# A minibinder against an RNA-binding S4 domain-containing protein

The surface this binder covers combines a patch of hydrophobic and aromatic side chains with a neighbouring stretch of polar and positively charged ones. It belongs to a bacterial RNA-binding S4 domain-containing protein. The binder, a helical protein of 92 residues, meets it mainly through helices 3 and 4.

Target sequence: MPESGKSFNFEKTVPMRTFTLSGYPYIQLNQLMKLLGLAETGGEANLEITSGHVKVNGQVELQKRKKLFPGDRVDFNSETIIIAGE

Starting binder: PPLSPEALEELVRLAHRELDEIAEEHGSESAEEGVRAARRDIREQIRSGKLSARTLIMALVRVADEMGAIDEAVSDALVAAARKVLEKAAAQ

This is the structural model for those sequences.
Amino acid sequence: MPESGKSFNFEKTVPMRTFTLSGYPYIQLNQLMKLLGLAETGGEANLEITSGHVKVNGQVELQKRKKLFPGDRVDFNSETIIIAGE
Amino acid sequence: PPLSPEALEELVRLAHRELDEIAEEHGSESAEEGVRAARRDIREQIRSGKLSARTLIMALVRVADEMGAIDEAVSDALVAAARKVLEKAAAQ
């Protein structure tokens, strides 16, 4: 009998949110985190980023003002945010 | 369902009230510049017929992005204002 649970990975079952830029060209990573409540202050957002706790498109992002364009993916604390243009 | 014109107008009033508080609390030339830029964007959205809860939020965030290298405290305050608008829109 196949073990149906073997392919199940809780790390890949991530709540996903879409953030829509509504025609604006980008949002900075630290601002996105503050806006969505992932960090309470700019200092907190900056620290999480520069400490290597945030990934953009699957890679650790250390630049606190990294511009996020439509199609970019942000991962932090088991949350995933997809950036959409519209 | 889409927000009523009255609900959207309430969000605009909230945004302007928050902008007033930023100008008062920070009292700097950079705060006045950021507030003025945000109000201009909001007026343009209204004039062009593009105003929505989301575009209102993004007006504040865009200015906050621009202010980030100039005055981080004002930038933080602008995003906090945007968060309040987002939360109020969700409560409608």
């Amino acid at each position: 009998m196949p073990e149906s649970g073997k392919s199940f990975n809780f790390e890949k079952t991530v709540p996903m949110r879409t953030f829509t830029l509504s025609g604006y060209p980008y949002i900075q990573l630290n601002q996105l985190m503050k806006l969505l409540g992932l960090a309470e202050t700019g200092g907190e957002a900056n620290l999480e980023i520069t400490s290597g706790h945030v990934k953009v498109n699957g890679q650790v992002e250390l630049q606190k003002r990294k511009k996020l364009f439509p199609g970019d993916r942000v991962d932090f604390n088991s949350e995933t945010i997809i950036i959409a243009g519209e | 369902p889409p927000l009523s014109p009255e609900a959207l107008e309430e969000l605009v009033r909230l945004a302007h009230r928050e902008l007033d508080e930023i100008a008062e609390e920070h009292g700097s030339e950079s705060a006045e510049e950021g507030v003025r830029a945000a109000r201009r964007d909001i007026r343009e959205q209204i004039r062009s017929g593009k105003l929505s809860a989301r575009t209102l939020i993004m007006a504040l965030v865009r200015v906050a992005d621009e202010m980030g290298a100039i005055d981080e405290a004002v930038s933080d305050a602008l995003v906090a204002a945007a968060r309040k608008v987002l939360e109020k829109a969700a409560a409608q």

All structures and binding effects described here are computed, not measured. Each trial makes one or two substitutions in the parent, meaning the best design so far. Substitutions always refer to the binder.

## Trial 1

Q: D76, on helix 4, forms a salt bridge with target K34. With D76L, is the binder predicted to hold the target more firmly?

A: No, far less firmly, and the parent stays. The variant has no reliable bound position. Leucine cannot pair with a lysine's charge, and this particular parent may depend on that pairing.

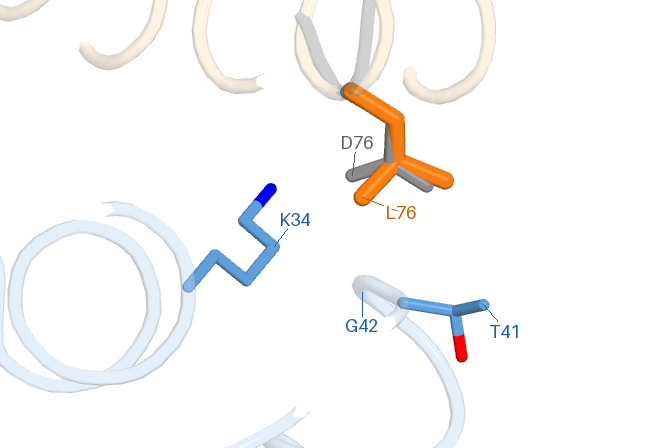
D76L laid onto the parent's pose, with the old side chain in gray, the new one in orange, and target K34, T41 and G42 in blue. Each close-up shows one of several predicted models, with close polar atoms joined by dashes; the text goes by what most predictions agree on, which may be fewer bonds.

## Trial 2

Q: On helix 3, M58 rests against target F19, L21 and Y24, while A64 makes a backbone hydrogen bond to target Q31. Imagine the parent with M58Y and A64T. How does its affinity compare?

A: Predicted affinity is lower, so neither is kept. The new contacts are uncertain. A rigid tyrosine may fit less well than flexible methionine, or branched threonine may strain the helix.

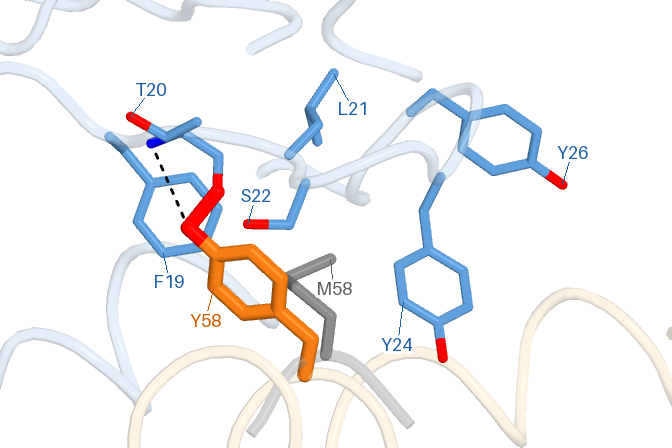
M58Y beside target F19, L21, Y24 and their neighbours.

## Trial 3

Q: Next to M58 and its contacts with target F19, L21 and Y24, the binder's A59 just grazes target Y24. Do M58W and A59M strengthen or weaken the complex?

A: They weaken the modelled complex and are dropped. No dependable pose emerges. Both side chains grow, so crowding near target Y24 is plausible, though either could be responsible.

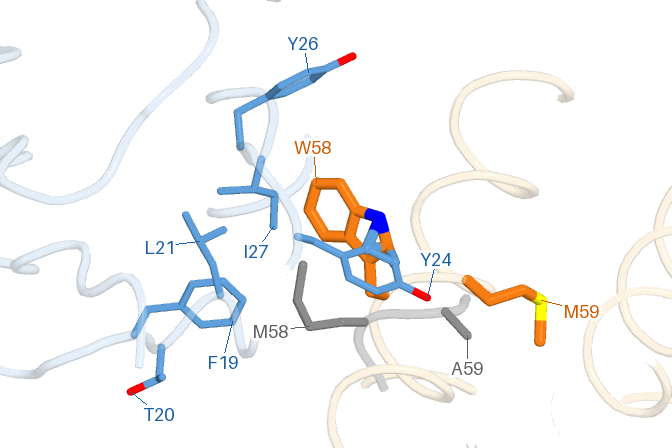
M58W and A59M among target residues including F19, L21, Y24 and I27.

## Trial 4

Q: M58 covers target F19, L21 and Y24, and G68, late in helix 3, makes a backbone hydrogen bond to target R65. Would M58V with G68H give a firmer hold?

A: No, the predicted hold is much weaker, and the parent stands. The variant cannot be placed with confidence. Valine may be too short to cover the patch, and histidine may need room that glycine does not.

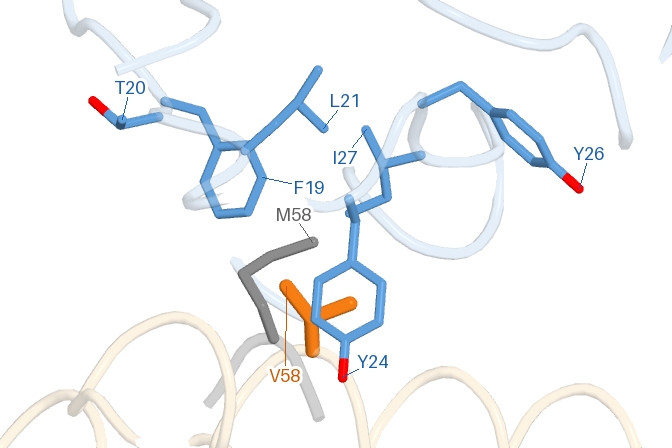
M58V facing target F19, L21, Y24 and I27.

## Trial 5

Q: Suppose only G68I is made, at the glycine whose backbone bonds to target R65. How does affinity compare with the parent's?

A: It is computed to be lower, so glycine stays. The binding geometry is again unresolved, but this time the loss belongs to one position. A bulky side chain probably obstructs the close approach or backbone shape that glycine allows.

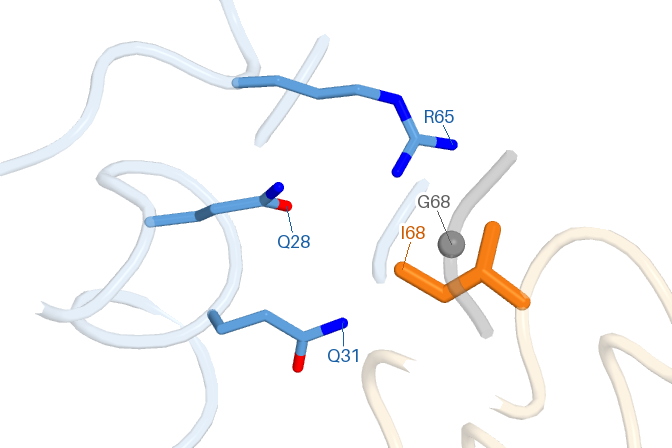
G68I with target Q28, Q31 and R65.

## Trial 6

Q: R54, early in helix 3, lies against target S22. Does R54Q strengthen or weaken the complex?

A: It greatly strengthens the predicted complex, and the variant becomes the parent. Q54 keeps the contact with target S22 and adds a hydrogen bond to the backbone of target T20. The shorter, neutral amide seems well matched to this strand, and the new bond is the likely source of the gain.

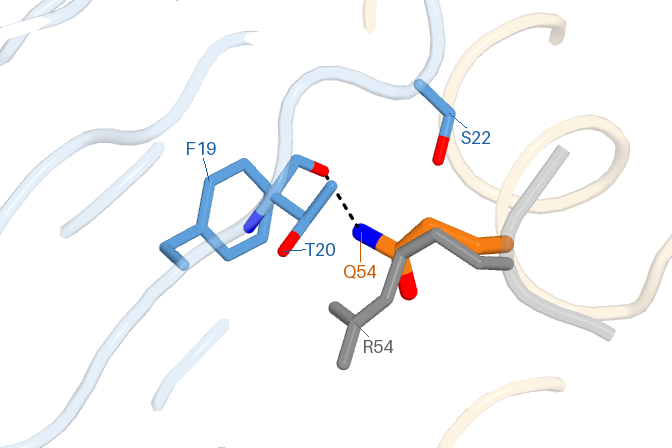
R54Q alongside target F19, T20 and S22.

## Trial 7

Q: On helix 4, A82 lightly touches target L35, and R83 skims target K34, L35, G37, A39 and E40. Would the binder grip more firmly with A82I and R83P?

A: No, its expected grip is far looser, and both are discarded. There is no trustworthy pose to inspect. Proline lacks the backbone NH that a helix needs in its interior, making R83P the likelier cause, although A82I is not tested separately.

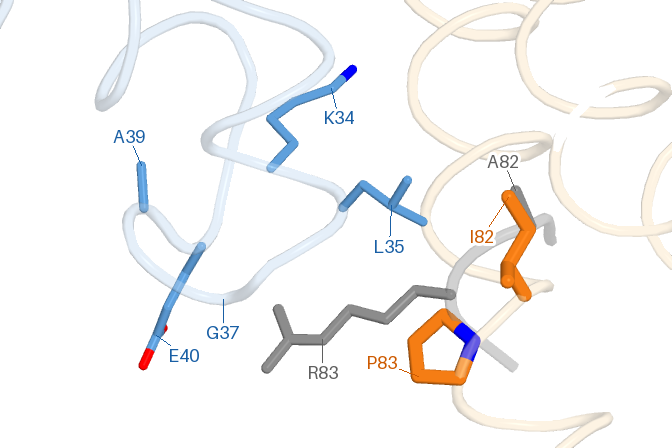
R83P and A82I near target K34, L35, G37, A39 and E40.

## Trial 8

Q: On helix 3, binder D65 lies against target Q28 and hydrogen bonds to its backbone and to target Q31. Binder A69 barely reaches target R65. What happens to affinity with D65E and A69P?

A: Predicted affinity rises, and both enter the parent. E65 keeps the backbone bond and lies along target I27, Q28 and Q31, while P69 settles against target R65. M58 gains contact with target I27, though positions 64 and 65 lose their hydrogen bonds to target Q31. Broader packing may outweigh those losses, but the credit cannot be divided.

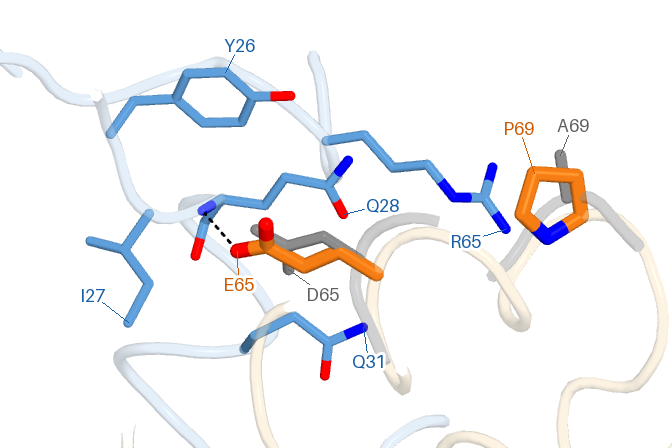
D65E and A69P with target Y26, I27, Q28, Q31 and R65.

## Trial 9

Q: On helix 3, T55 brushes target S22 and Y24, while E65 contacts target I27, Q28 and Q31 and bonds to the Q28 backbone. Do T55V and E65K strengthen or weaken the complex?

A: They weaken it sharply in the prediction and are not kept. V55 makes the same faint contacts, but K65 bonds to target Y26 instead of the Q28 backbone. Binder Q45, M58 and G68 also lose their links to target Y24, I27 and R65, respectively. Lysine probably fits poorly here, since its side chain cannot accept a hydrogen bond.

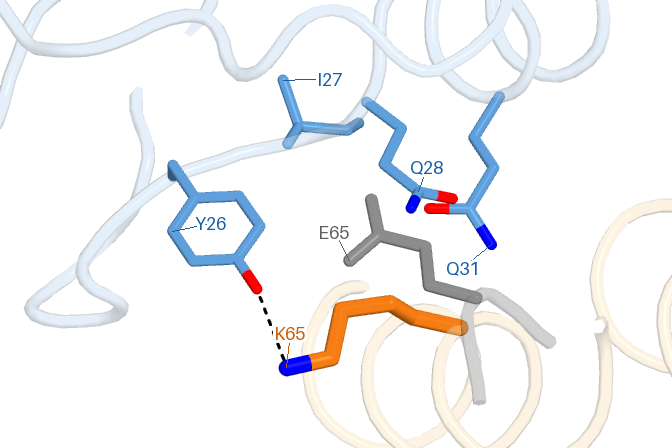
E65K against target Y26, I27, Q28 and Q31.

## Trial 10

Q: A64 now only grazes target Q31, and D76 pairs with target K34. Would A64Q and D76Q make the binder hold on more firmly?

A: No, the modelled hold is far weaker, so the parent remains. Q64 still hardly meets target Q31, while Q76 hydrogen bonds to target K34 and touches target G42. E65 trades its bond to the target's Q28 backbone for one to Y26, and both E65 and M58 lose target I27. That rearrangement may cost more than the new contacts return.

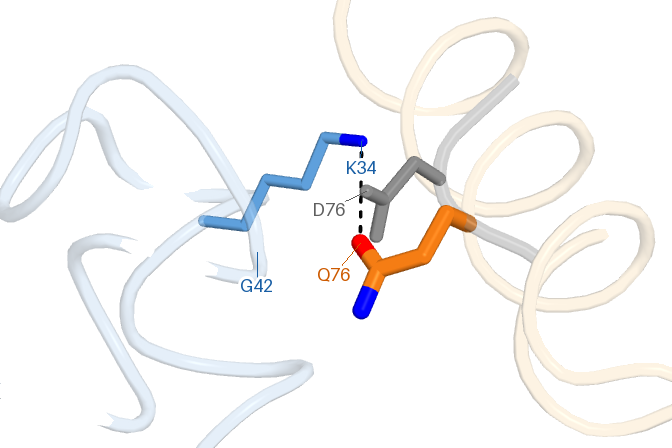
D76Q next to target K34 and G42.

## Trial 11

Q: P69 rests on target R65, and D76 bridges to target K34. Picture a version differing only by P69Y and D76L. How does its affinity compare?

A: Predicted affinity is roughly unchanged, and the parent is retained. Y69 still rests on target R65, while L76 scarcely touches target K34 and G42. Binder E72 picks up a salt bridge to K34, which may explain why D76L is tolerated here, unlike in trial 1. The different parent or Y69 could also contribute.

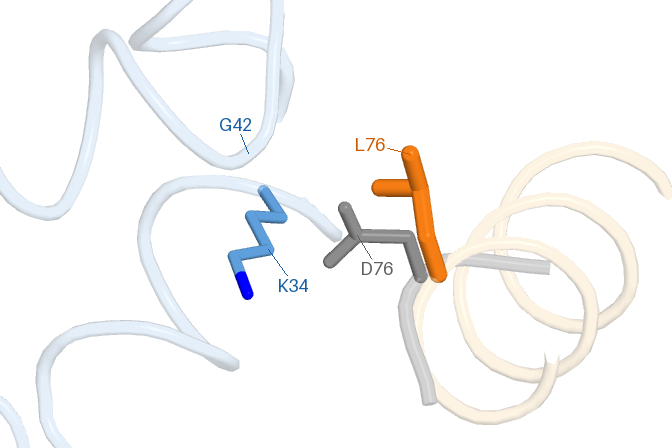
D76L with target K34 and G42.

## Trial 12

Q: R62, in the middle of helix 3, leans on target Y24 and P25. Does R62H strengthen or weaken the complex?

A: It is predicted to do neither, and arginine stays. H62 loses target P25 but still covers Y24. Contact with that aromatic ring seems to matter more than arginine's charge or reach.

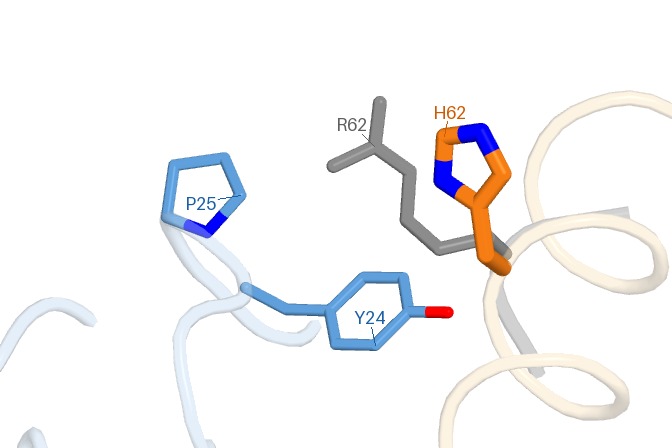
R62H beside target Y24 and P25.

## Trial 13

Q: On helix 4, E72 hydrogen bonds to target N46, and D76 pairs with target K34. Would the hold be firmer with E72L and D76T?

A: No, the computed hold is much weaker, and neither goes forward. L72 makes no lasting contact, T76 only skims target K34 and G42, and G68 loses its bond to target R65. Removing both acids probably leaves target K34 without a charged partner.

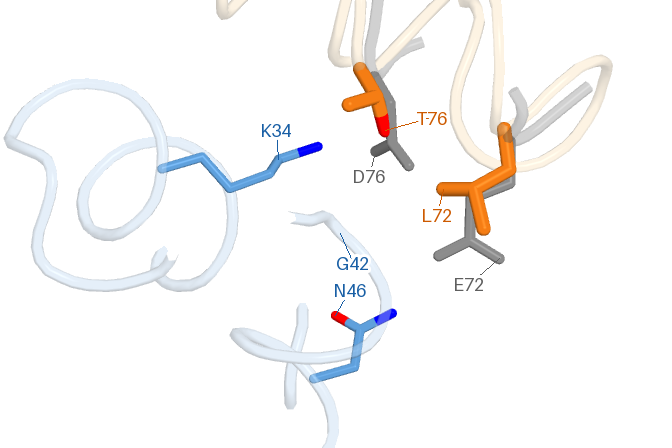
D76T and E72L near target K34, G42 and N46.

## Trial 14

Q: Consider A64N and D76E, at the alanine that grazes target Q31 and the aspartate paired with target K34. How does affinity compare?

A: Expected affinity is far lower, leaving the parent in place. N64 adds little contact, and E76 bonds to the backbone of target G42 instead of pairing with K34. E65 gains target Y26, but Q54, M58 and V61 lose their packing on target S22, I27 and L35, respectively. Either larger side chain may nudge helix 3 out of position.

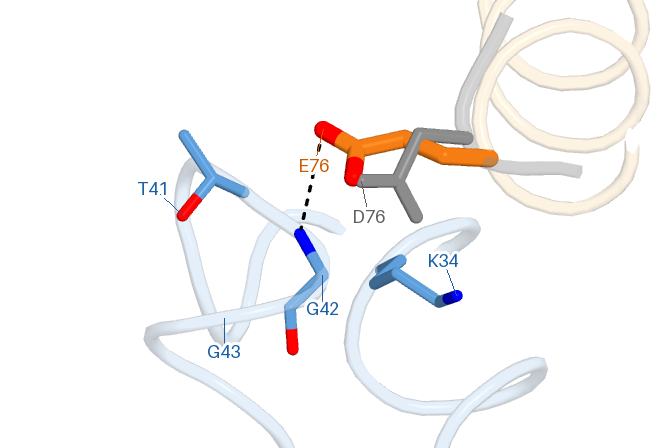
D76E among target K34, T41, G42 and G43.

## Trial 15

Q: Q45, on helix 2, hydrogen bonds to target Y24. E65 lies along target I27, Q28 and Q31, bonding to the Q28 backbone. Do Q45L and E65Q strengthen or weaken the complex?

A: They strengthen the predicted complex, and both join the parent. Q65 keeps glutamate's contacts, while L45 gives up the hydrogen bond and only brushes target Y24. These contacts do not explain the gain. A neutral amide may be cheaper to bury than a charge, but neither substitution is tested alone.

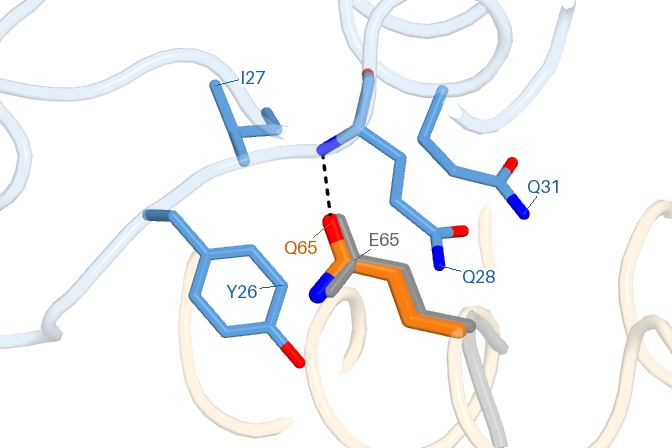
E65Q alongside target Y26, I27, Q28 and Q31.

## Trial 16

Q: D76 still forms its salt bridge with target K34. With D76S, would the binder hold on more firmly?

A: No, it is predicted to hold about as firmly as before, so aspartate stays. S76 hydrogen bonds to target K34. In this parent, a small polar side chain appears able to stand in for the charged one.

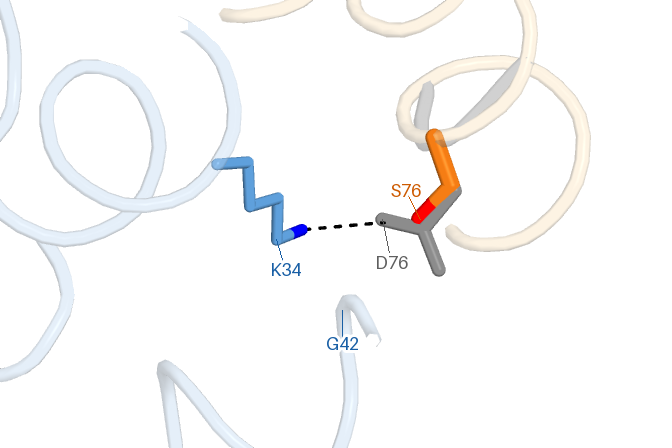
D76S facing target K34 and G42.

## Trial 17

Q: In this parent, E72 hydrogen bonds to target N46 and forms a salt bridge with target K64. If E72H is the only difference, how does affinity compare?

A: Modelled affinity is comparable, and the parent is unchanged. H72 has no persistent partner, and binder V79 loses contact with target Q31. The glutamate's bonds seem dispensable, perhaps because D76 is still there to pair with target K34.

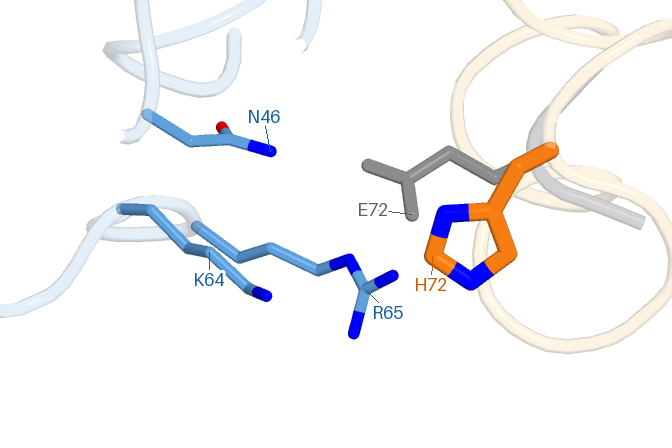
E72H with target N46, K64 and R65.

## Trial 18

Q: Binder H26, on helix 1, makes no consistent target contact, while M58 covers target F19, L21, Y24 and I27. Do H26Y and M58L strengthen or weaken the complex?

A: They do neither in the prediction and are not adopted. The new tyrosine stays off the interface, and L58 keeps target F19, L21 and Y24 but loses I27. Packing of Q54 on target S22 and V79 on target Q31 also lapses. Leucine is probably close enough to methionine in size and hydrophobicity to serve.

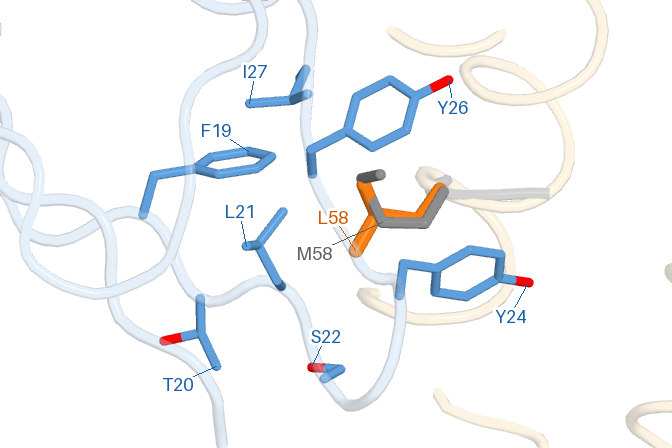
M58L among target residues including F19, L21, Y24 and I27.

## What this target wants from a binder

The best design overall comes from trial 15. It carries Q45L, R54Q, D65Q and A69P relative to the start and is predicted to bind far better.

Final binder: PPLSPEALEELVRLAHRELDEIAEEHGSESAEEGVRAARRDIRELIRSGKLSAQTLIMALVRVAQEMGPIDEAVSDALVAAARKVLEKAAAQ

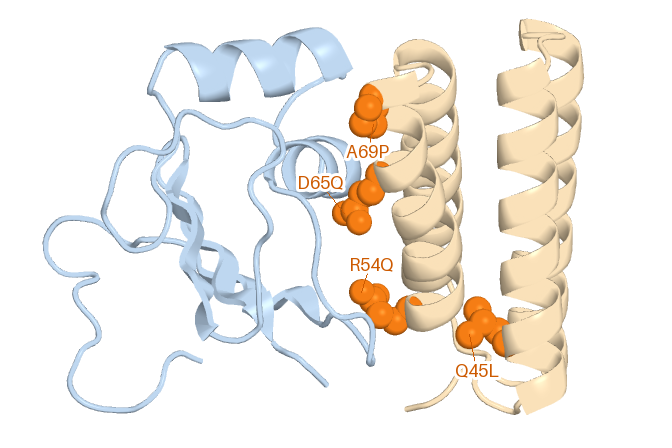
The whole final complex, with the target in pale blue, the binder in pale orange, and side chains that differ from the start as orange spheres.

The predictions favor a hydrophobic core of contacts flanked by well-placed polar groups. Binder I57, M58, V61, V79 and L86 together cover target F19, L21, Y24, I27 and L35. Position 58 suits a medium-sized hydrophobic residue such as methionine or leucine. Aromatic residues and valine there fare worse, though always alongside another substitution. Either arginine or histidine at 62 can cover target Y24.

Along helix 3, the predictions favor side chains that hydrogen bond to the target's backbone. Glutamine at 54, reaching target T20, is the one gain traced to a single substitution. Glutamine or glutamate at 65 reaches target Q28, whereas the variant with lysine loses that bond. Near target R65, glycine is preferred at 68, and proline fits at 69.

On helix 4, the predictions favor keeping a partner for target K34: aspartate or serine at 76, or possibly glutamate at 72. They argue against removing both acids together, enlarging positions 64 and 76 together, adding bulk at 68, and probably placing proline in the middle of helix 4.